Minibinder designs against a Bacteroidota plasmid maintenance system killer protein

Target sequence, possibly one domain of the protein: MEITFNDQELADLYEGKKVKNKLFRSNPQLVKQFIKAVNWLRSANKIEQLYQINSLNYEKLVGDWAGYSSVRINSKYRLIFKEIVSDKEPFDVLLIAIKEISNHYK

Starting minibinder, 64 residues: DEFLAFILDSILKYLYKNDDFSKSDLEALKSALLEGIRTAPPSIARKMKKVFTKVFFKLEDMDR

The predicted pose of the binder on its target:
Amino acid sequence: MEITFNDQELADLYEGKKVKNKLFRSNPQLVKQFIKAVNWLRSANKIEQLYQINSLNYEKLVGDWAGYSSVRINSKYRLIFKEIVSDKEPFDVLLIAIKEISNHYK
Amino acid sequence: DEFLAFILDSILKYLYKNDDFSKSDLEALKSALLEGIRTAPPSIARKMKKVFTKVFFKLEDMDR
């Protein structure tokens, strides 16, 4: 599935560029795990395939974040994204829009 | 296609730098981009998806 980013910093990070954010500059393992998680999203042909990848812990969010989804980056961080679906048949997911990396998400 | 790609790149740059859009303008742009994504050639649709993403999250921020 095609991936887009809300934040140019995340797009740059995925492309292997250096970013100013201290969290990423001081934590190359987090960057590697972020890229791995995004690559899993990109490689999936259908959103339902994400449930089969146990390490991702794919979840649809509820409450204040209803309509968003997440996958696990590591024990502390999750990748928060929106599934943009066609409004016409066959109602496919057109892209995965990455919103942010979060460390305290439910 | 080359002209449209240039326009989409320009819109994306403008969206990153500015917050002077009304909600109704962003909603109209979002709807047009969603339609274009379904029908445009792949390289153009990819650029439309980038613009759509920025418009979408700007609208989400306005609703909060």

The site lay across the target's strands and neighbouring loops. It combined a hydrophobic patch (I84, L94, L95, A97, I98) with polar and charged residues including E2, T4, N6, Y68, K82, D87, K88 and K99. The binder met it mainly through helix 3, with further contacts from helices 1 and 2. All structures and binding outcomes here were computed by a model, and none was measured. Each design was made from, and compared with, the best so far, called the reference, which was initially the starting sequence. Swaps always name binder residues.

Design 1. R38V+R46M replaced two arginines: R38 lay against the like-charged target K88, and R46 grazed target E2. Predicted affinity decreased, and neither swap was kept. V38 only brushed target L94, while M46 rested on E2. Lost packing or lost positive charge may have outweighed any relief from repulsion, but the two swaps could not be separated.

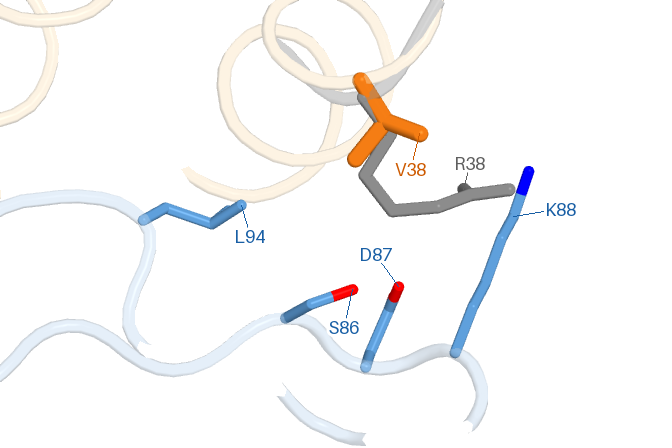
R38V near target D87, K88 and L94, with the old side chain gray, the new one orange and target residues blue. Here and below, any dashes link polar atoms that lie close in one sampled model; the text follows the consensus of the predictions, so the two can differ.

Design 2. In helix 3, F56 lay on target K82 and I84, and F57 sat among target N6, Y68, A97, I98 and K99. With F56Y+F57R, predicted affinity decreased sharply. No reliable bound arrangement emerged. Added polarity in a packed region was a plausible cause, though neither swap was isolated.

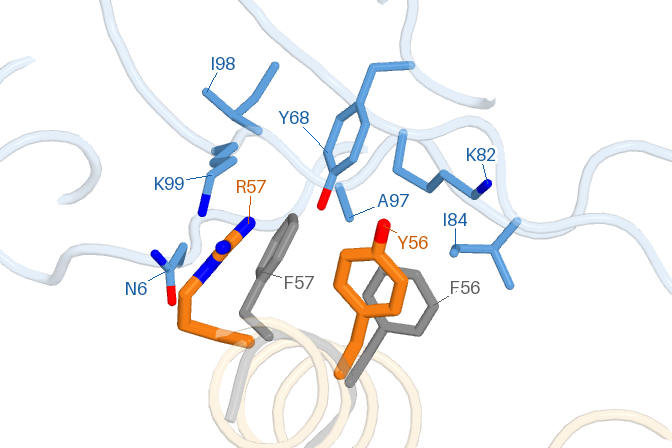
F56Y+F57R overlaid on the reference pose, with target Y68, K82, I84 and A97.

Design 3. F57W alone enlarged the ring lying against target N6, Y68 and A97 through K99. The result was a large decrease in predicted affinity. The model could not place the binder with confidence, perhaps because tryptophan was too bulky for this pocket.

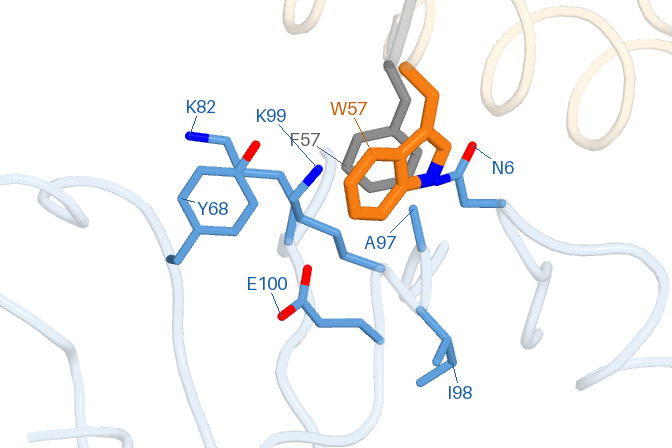
F57W overlaid on the reference pose, among target N6, Y68, A97 and K99.

Design 4. T53N changed a helix 3 threonine that both touched and hydrogen-bonded to target T4. Predicted affinity decreased steeply, and the pose became uncertain. Asparagine can also form hydrogen bonds, so threonine's branched shape or hydroxyl placement probably mattered.

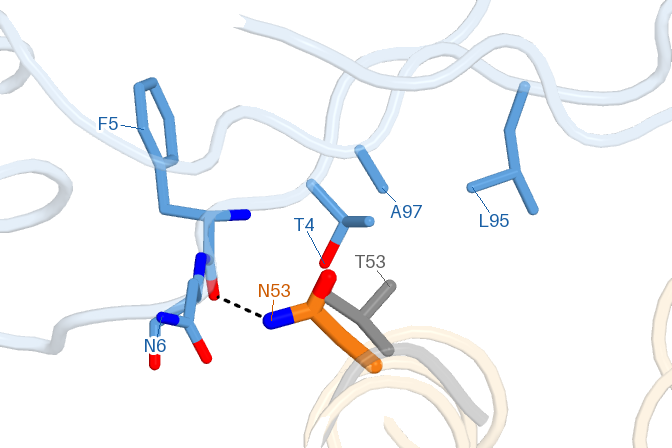
T53N beside target T4, L95 and A97.

Design 5. L34N+F57W paired the pocket tryptophan with a swap in helix 2, where L34 lightly touched target I84, D87 and L94. A large decrease in predicted affinity followed, with no dependable pose. F57W had done as much alone, so this said little about L34N.

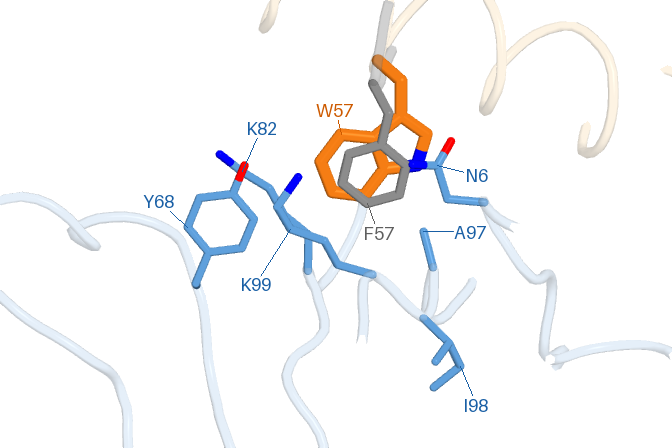
F57W with target N6, Y68, K82 and K99.

Design 6. I37W+F52Y enlarged helix 2's I37, which lay on target L94, and helix 3's F52, which lay on target I84. Predicted affinity increased, and this became the reference. Both new residues kept those partners, and binder F57 gained contact with target K82. Binder R38 stopped packing against target K88, and binder K49 lost a hydrogen bond to the target L94 backbone. The larger side chains may have covered the hydrophobic patch better, though their separate shares were unknown.

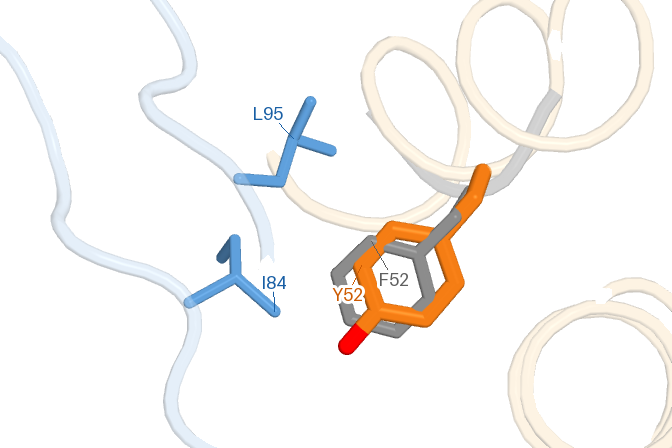
F52Y next to target I84 and L95.

Design 7. Y14E put an acid at a helix 1 position with no persistent target contact. Predicted affinity was essentially unchanged, and Y14 stayed. The glutamate made no lasting contact either, consistent with a position outside the interface.

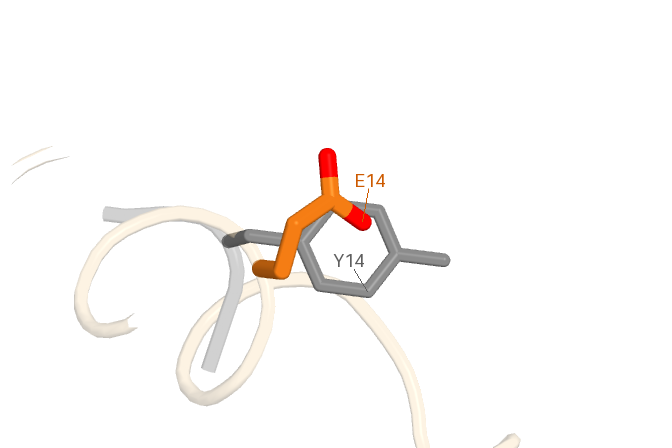
Y14E, with no target residue near enough to draw.

Design 8. Y16Q+K49A altered Y16, which lay against target D7 and Q8, and K49, which touched target E2 and L95 and formed a salt bridge with E2. Predicted affinity decreased greatly. Q16 scarcely reached Q8, and A49 kept only L95. Binder K54 also lost a hydrogen bond to target N6, and binder D61 a salt bridge to target K99, suggesting that the disturbance spread along helix 3.

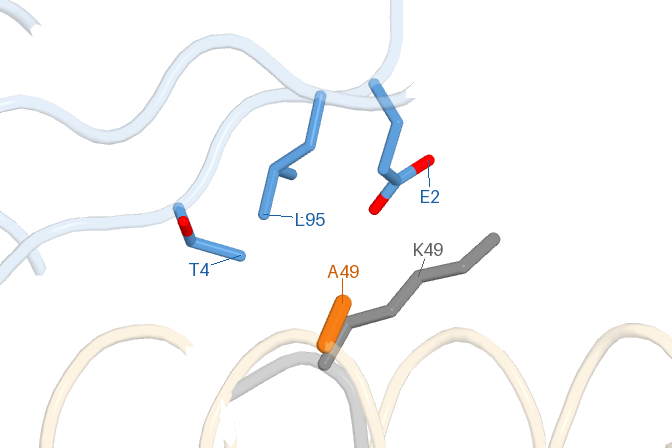
K49A near target E2, T4 and L95.

Design 9. F57S put a small polar residue in place of the ring contacting target N6, Y68, K82 and A97 through K99. This brought a steep decrease in predicted affinity. No trustworthy pose remained, and serine presumably left the pocket unfilled.

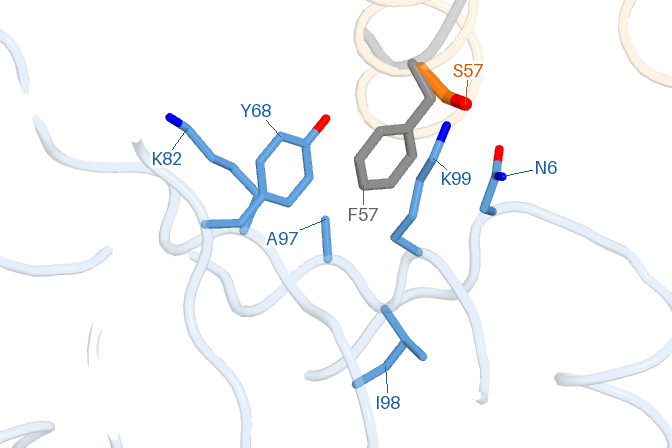
F57S overlaid on the reference pose, among target N6, Y68, K82 and A97.

Design 10. Y52V exchanged the ring on target I84 for a short, branched side chain. Predicted affinity decreased sharply, and the binder's placement was unresolved. Since phenylalanine and tyrosine had both reached I84, valine was probably too short.

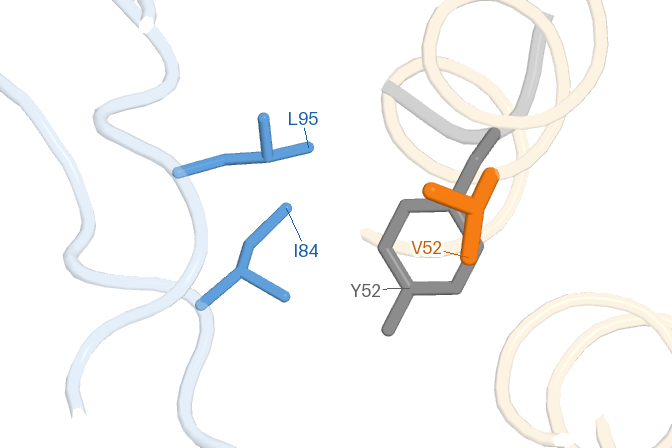
Y52V beside target I84 and L95.

Design 11. L34F enlarged a leucine that only skimmed target L94 in the reference. Predicted affinity increased, and F34 was carried forward with W37 and Y52. The ring settled against target I84, D87 and L94, apparently filling space that leucine had left open. The gain came despite binder E35 now lying near the like-charged D87.

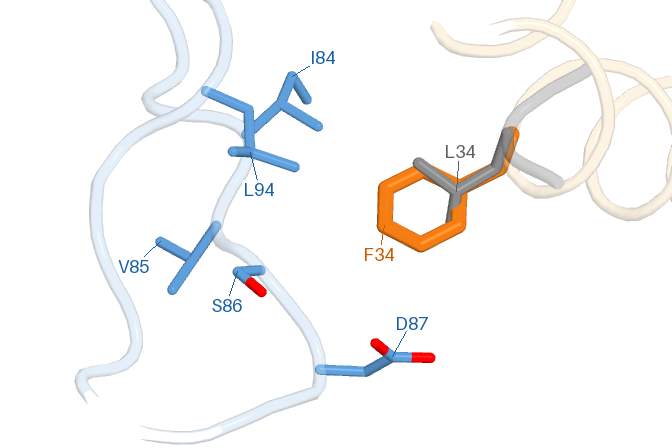
L34F among target I84, D87 and L94.

Design 12. K49A, this time alone, removed the lysine that touched target L95 and paired with target E2. There was a decrease in predicted affinity. Alanine retained L95, which binder W37 now also touched, but lost E2. The missing salt bridge and packing at E2 were the likely cost.

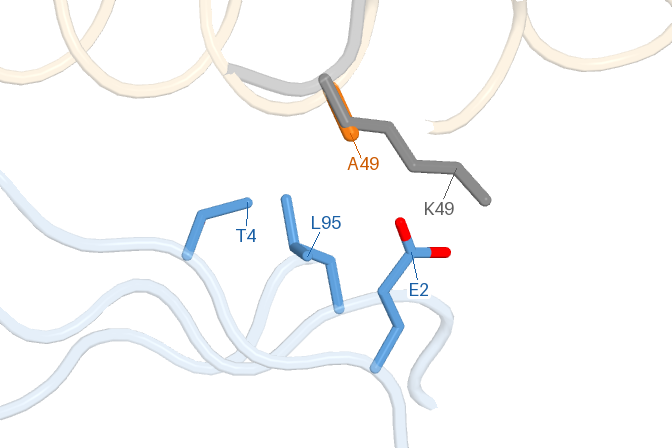
K49A with target E2, T4 and L95.

Design 13. R38G removed an arginine that formed a salt bridge with target D87 while lying close to target K88. Predicted affinity held about level, and the reference stood. Glycine had no stable target contact, so the loss of an attraction and a repulsion may have cancelled out.

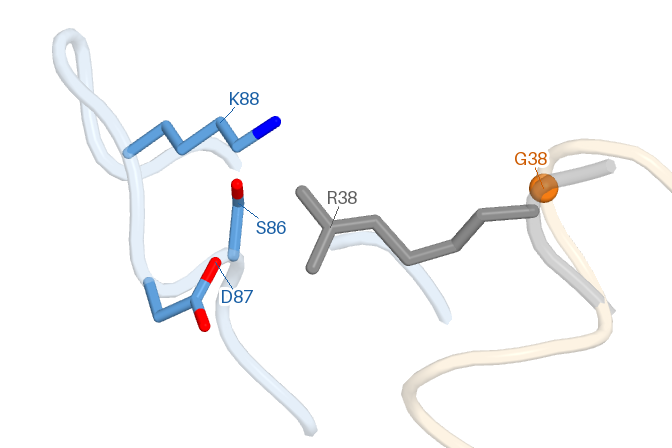
R38G near target S86, D87 and K88.

Design 14. W37I restored the starting residue where tryptophan lay on target L94. Predicted affinity decreased. Isoleucine made no consistent target contact, and binder Y16 lost target D7. This isolated a contribution from W37 in this reference, probably through its longer reach.

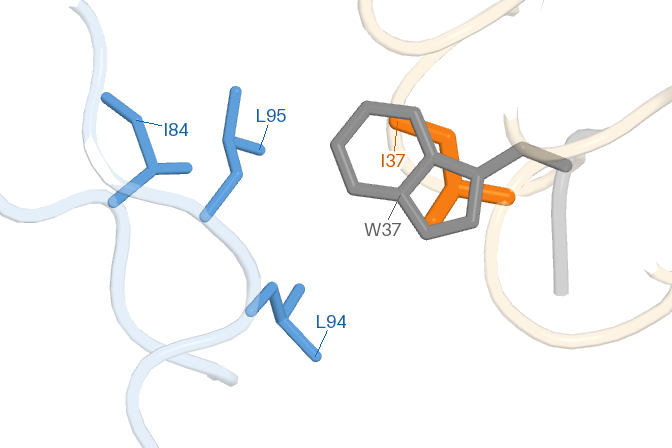
W37I beside target I84, L94 and L95.

Design 15. Y16R+W37I replaced both the tyrosine on target D7 and Q8 and the tryptophan on target L94. The pair decreased predicted affinity. R16 touched and hydrogen-bonded to Q8, while I37 again lacked a partner. The new bond evidently did not make up for W37I, and the arginine's own effect remained unclear.

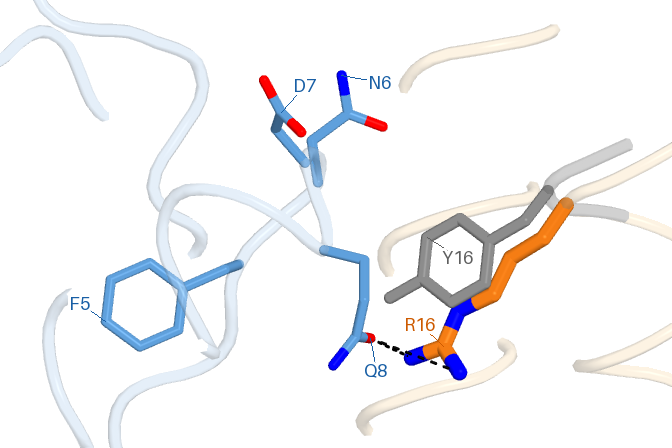
Y16R near target N6, D7 and Q8.

Design 16. E35Q+F57L neutralized the glutamate near target D87 and put leucine in the pocket occupied by F57. Predicted affinity decreased. Q35 grazed D87, and L57 kept target N6, Y68 and K99 but lost K82, A97 and I98. Binder E60 traded its hydrogen bond to Y68 for a salt bridge with K82. An underfilled pocket seemed the likelier cause, although E35Q was not tested alone.

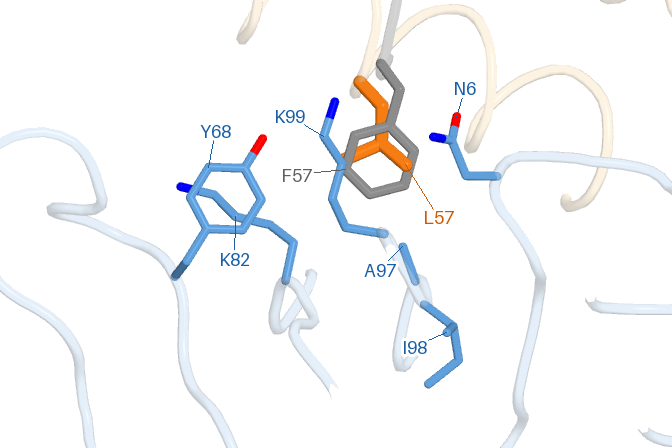
F57L among target N6, Y68, K82 and K99.

Design 17. K49L+F57Y removed the charge paired with target E2 and added a hydroxyl to the ring beside target K82 and A97. The decrease in predicted affinity was large. L49 still touched target E2 and L95, without the salt bridge. Y57 kept the pocket contacts and added hydrogen bonds to the K82 and A97 backbones. The lost charge pair, the cost of burying a hydroxyl, or both may have outweighed those bonds.

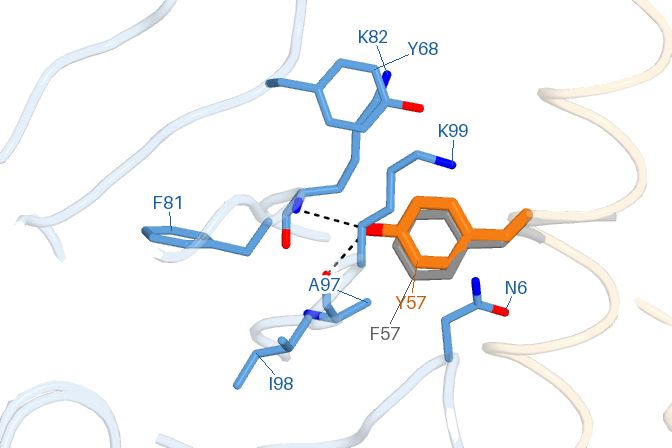
F57Y with target Y68, K82, A97 and I98.

Design 18. R38K changed the arginine that paired with target D87 and sat near target K88. Predicted affinity increased, making this the reference. Lysine kept the D87 salt bridge without the close approach to K88. It apparently preserved the attraction while easing the repulsion, whereas glycine had removed both.

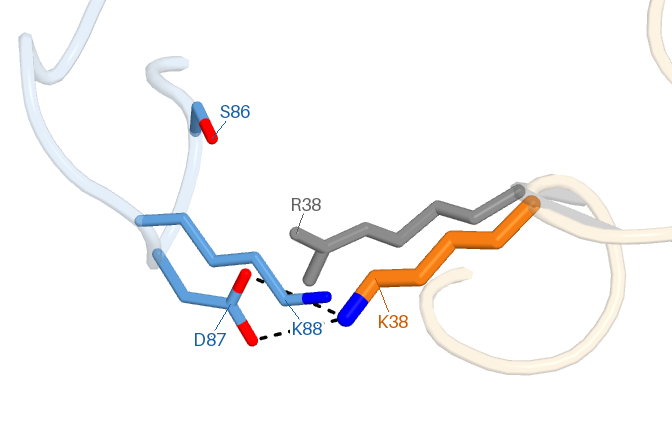
R38K beside target S86, D87 and K88.

Design 18 was the best overall, carrying L34F+I37W+R38K+F52Y, with a large increase in predicted affinity over the start and a confidently modelled interface.

Its sequence: DEFLAFILDSILKYLYKNDDFSKSDLEALKSALFEGWKTAPPSIARKMKKVYTKVFFKLEDMDR

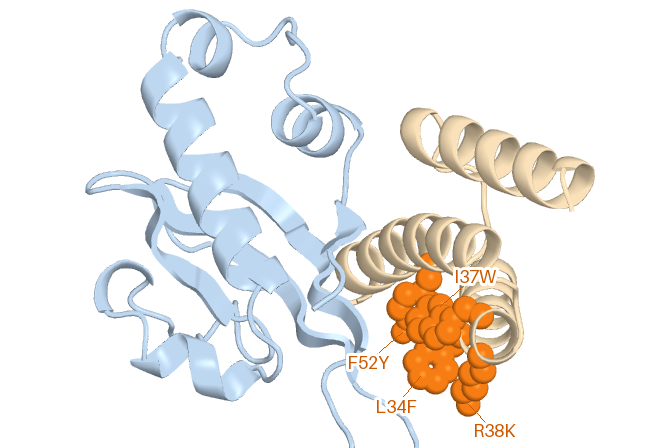
The whole final complex, with the target pale blue, the binder pale orange and the side chains changed from the start as orange spheres.

Against this target, the predictions favored a closely fitted helix 3. They preferred phenylalanine at binder position 57, in the pocket formed by target N6, Y68, K82 and A97 through K99, along with threonine at 53 against target T4, an aromatic ring at 52 on target I84, and lysine at 49 paired with target E2. On helix 2, they favored large aromatics at 34 and 37 near target L94, although W37 was not among the best design's steady contacts, and lysine at 38 to pair with target D87 while clearing target K88. Binder Y16, K54, F56, E60 and D61 also made contacts, but their individual value was not isolated. The predictions argued against enlarging or shrinking F57, replacing T53 with asparagine, shortening the side chains at 37 or 52, and removing the charge at 49.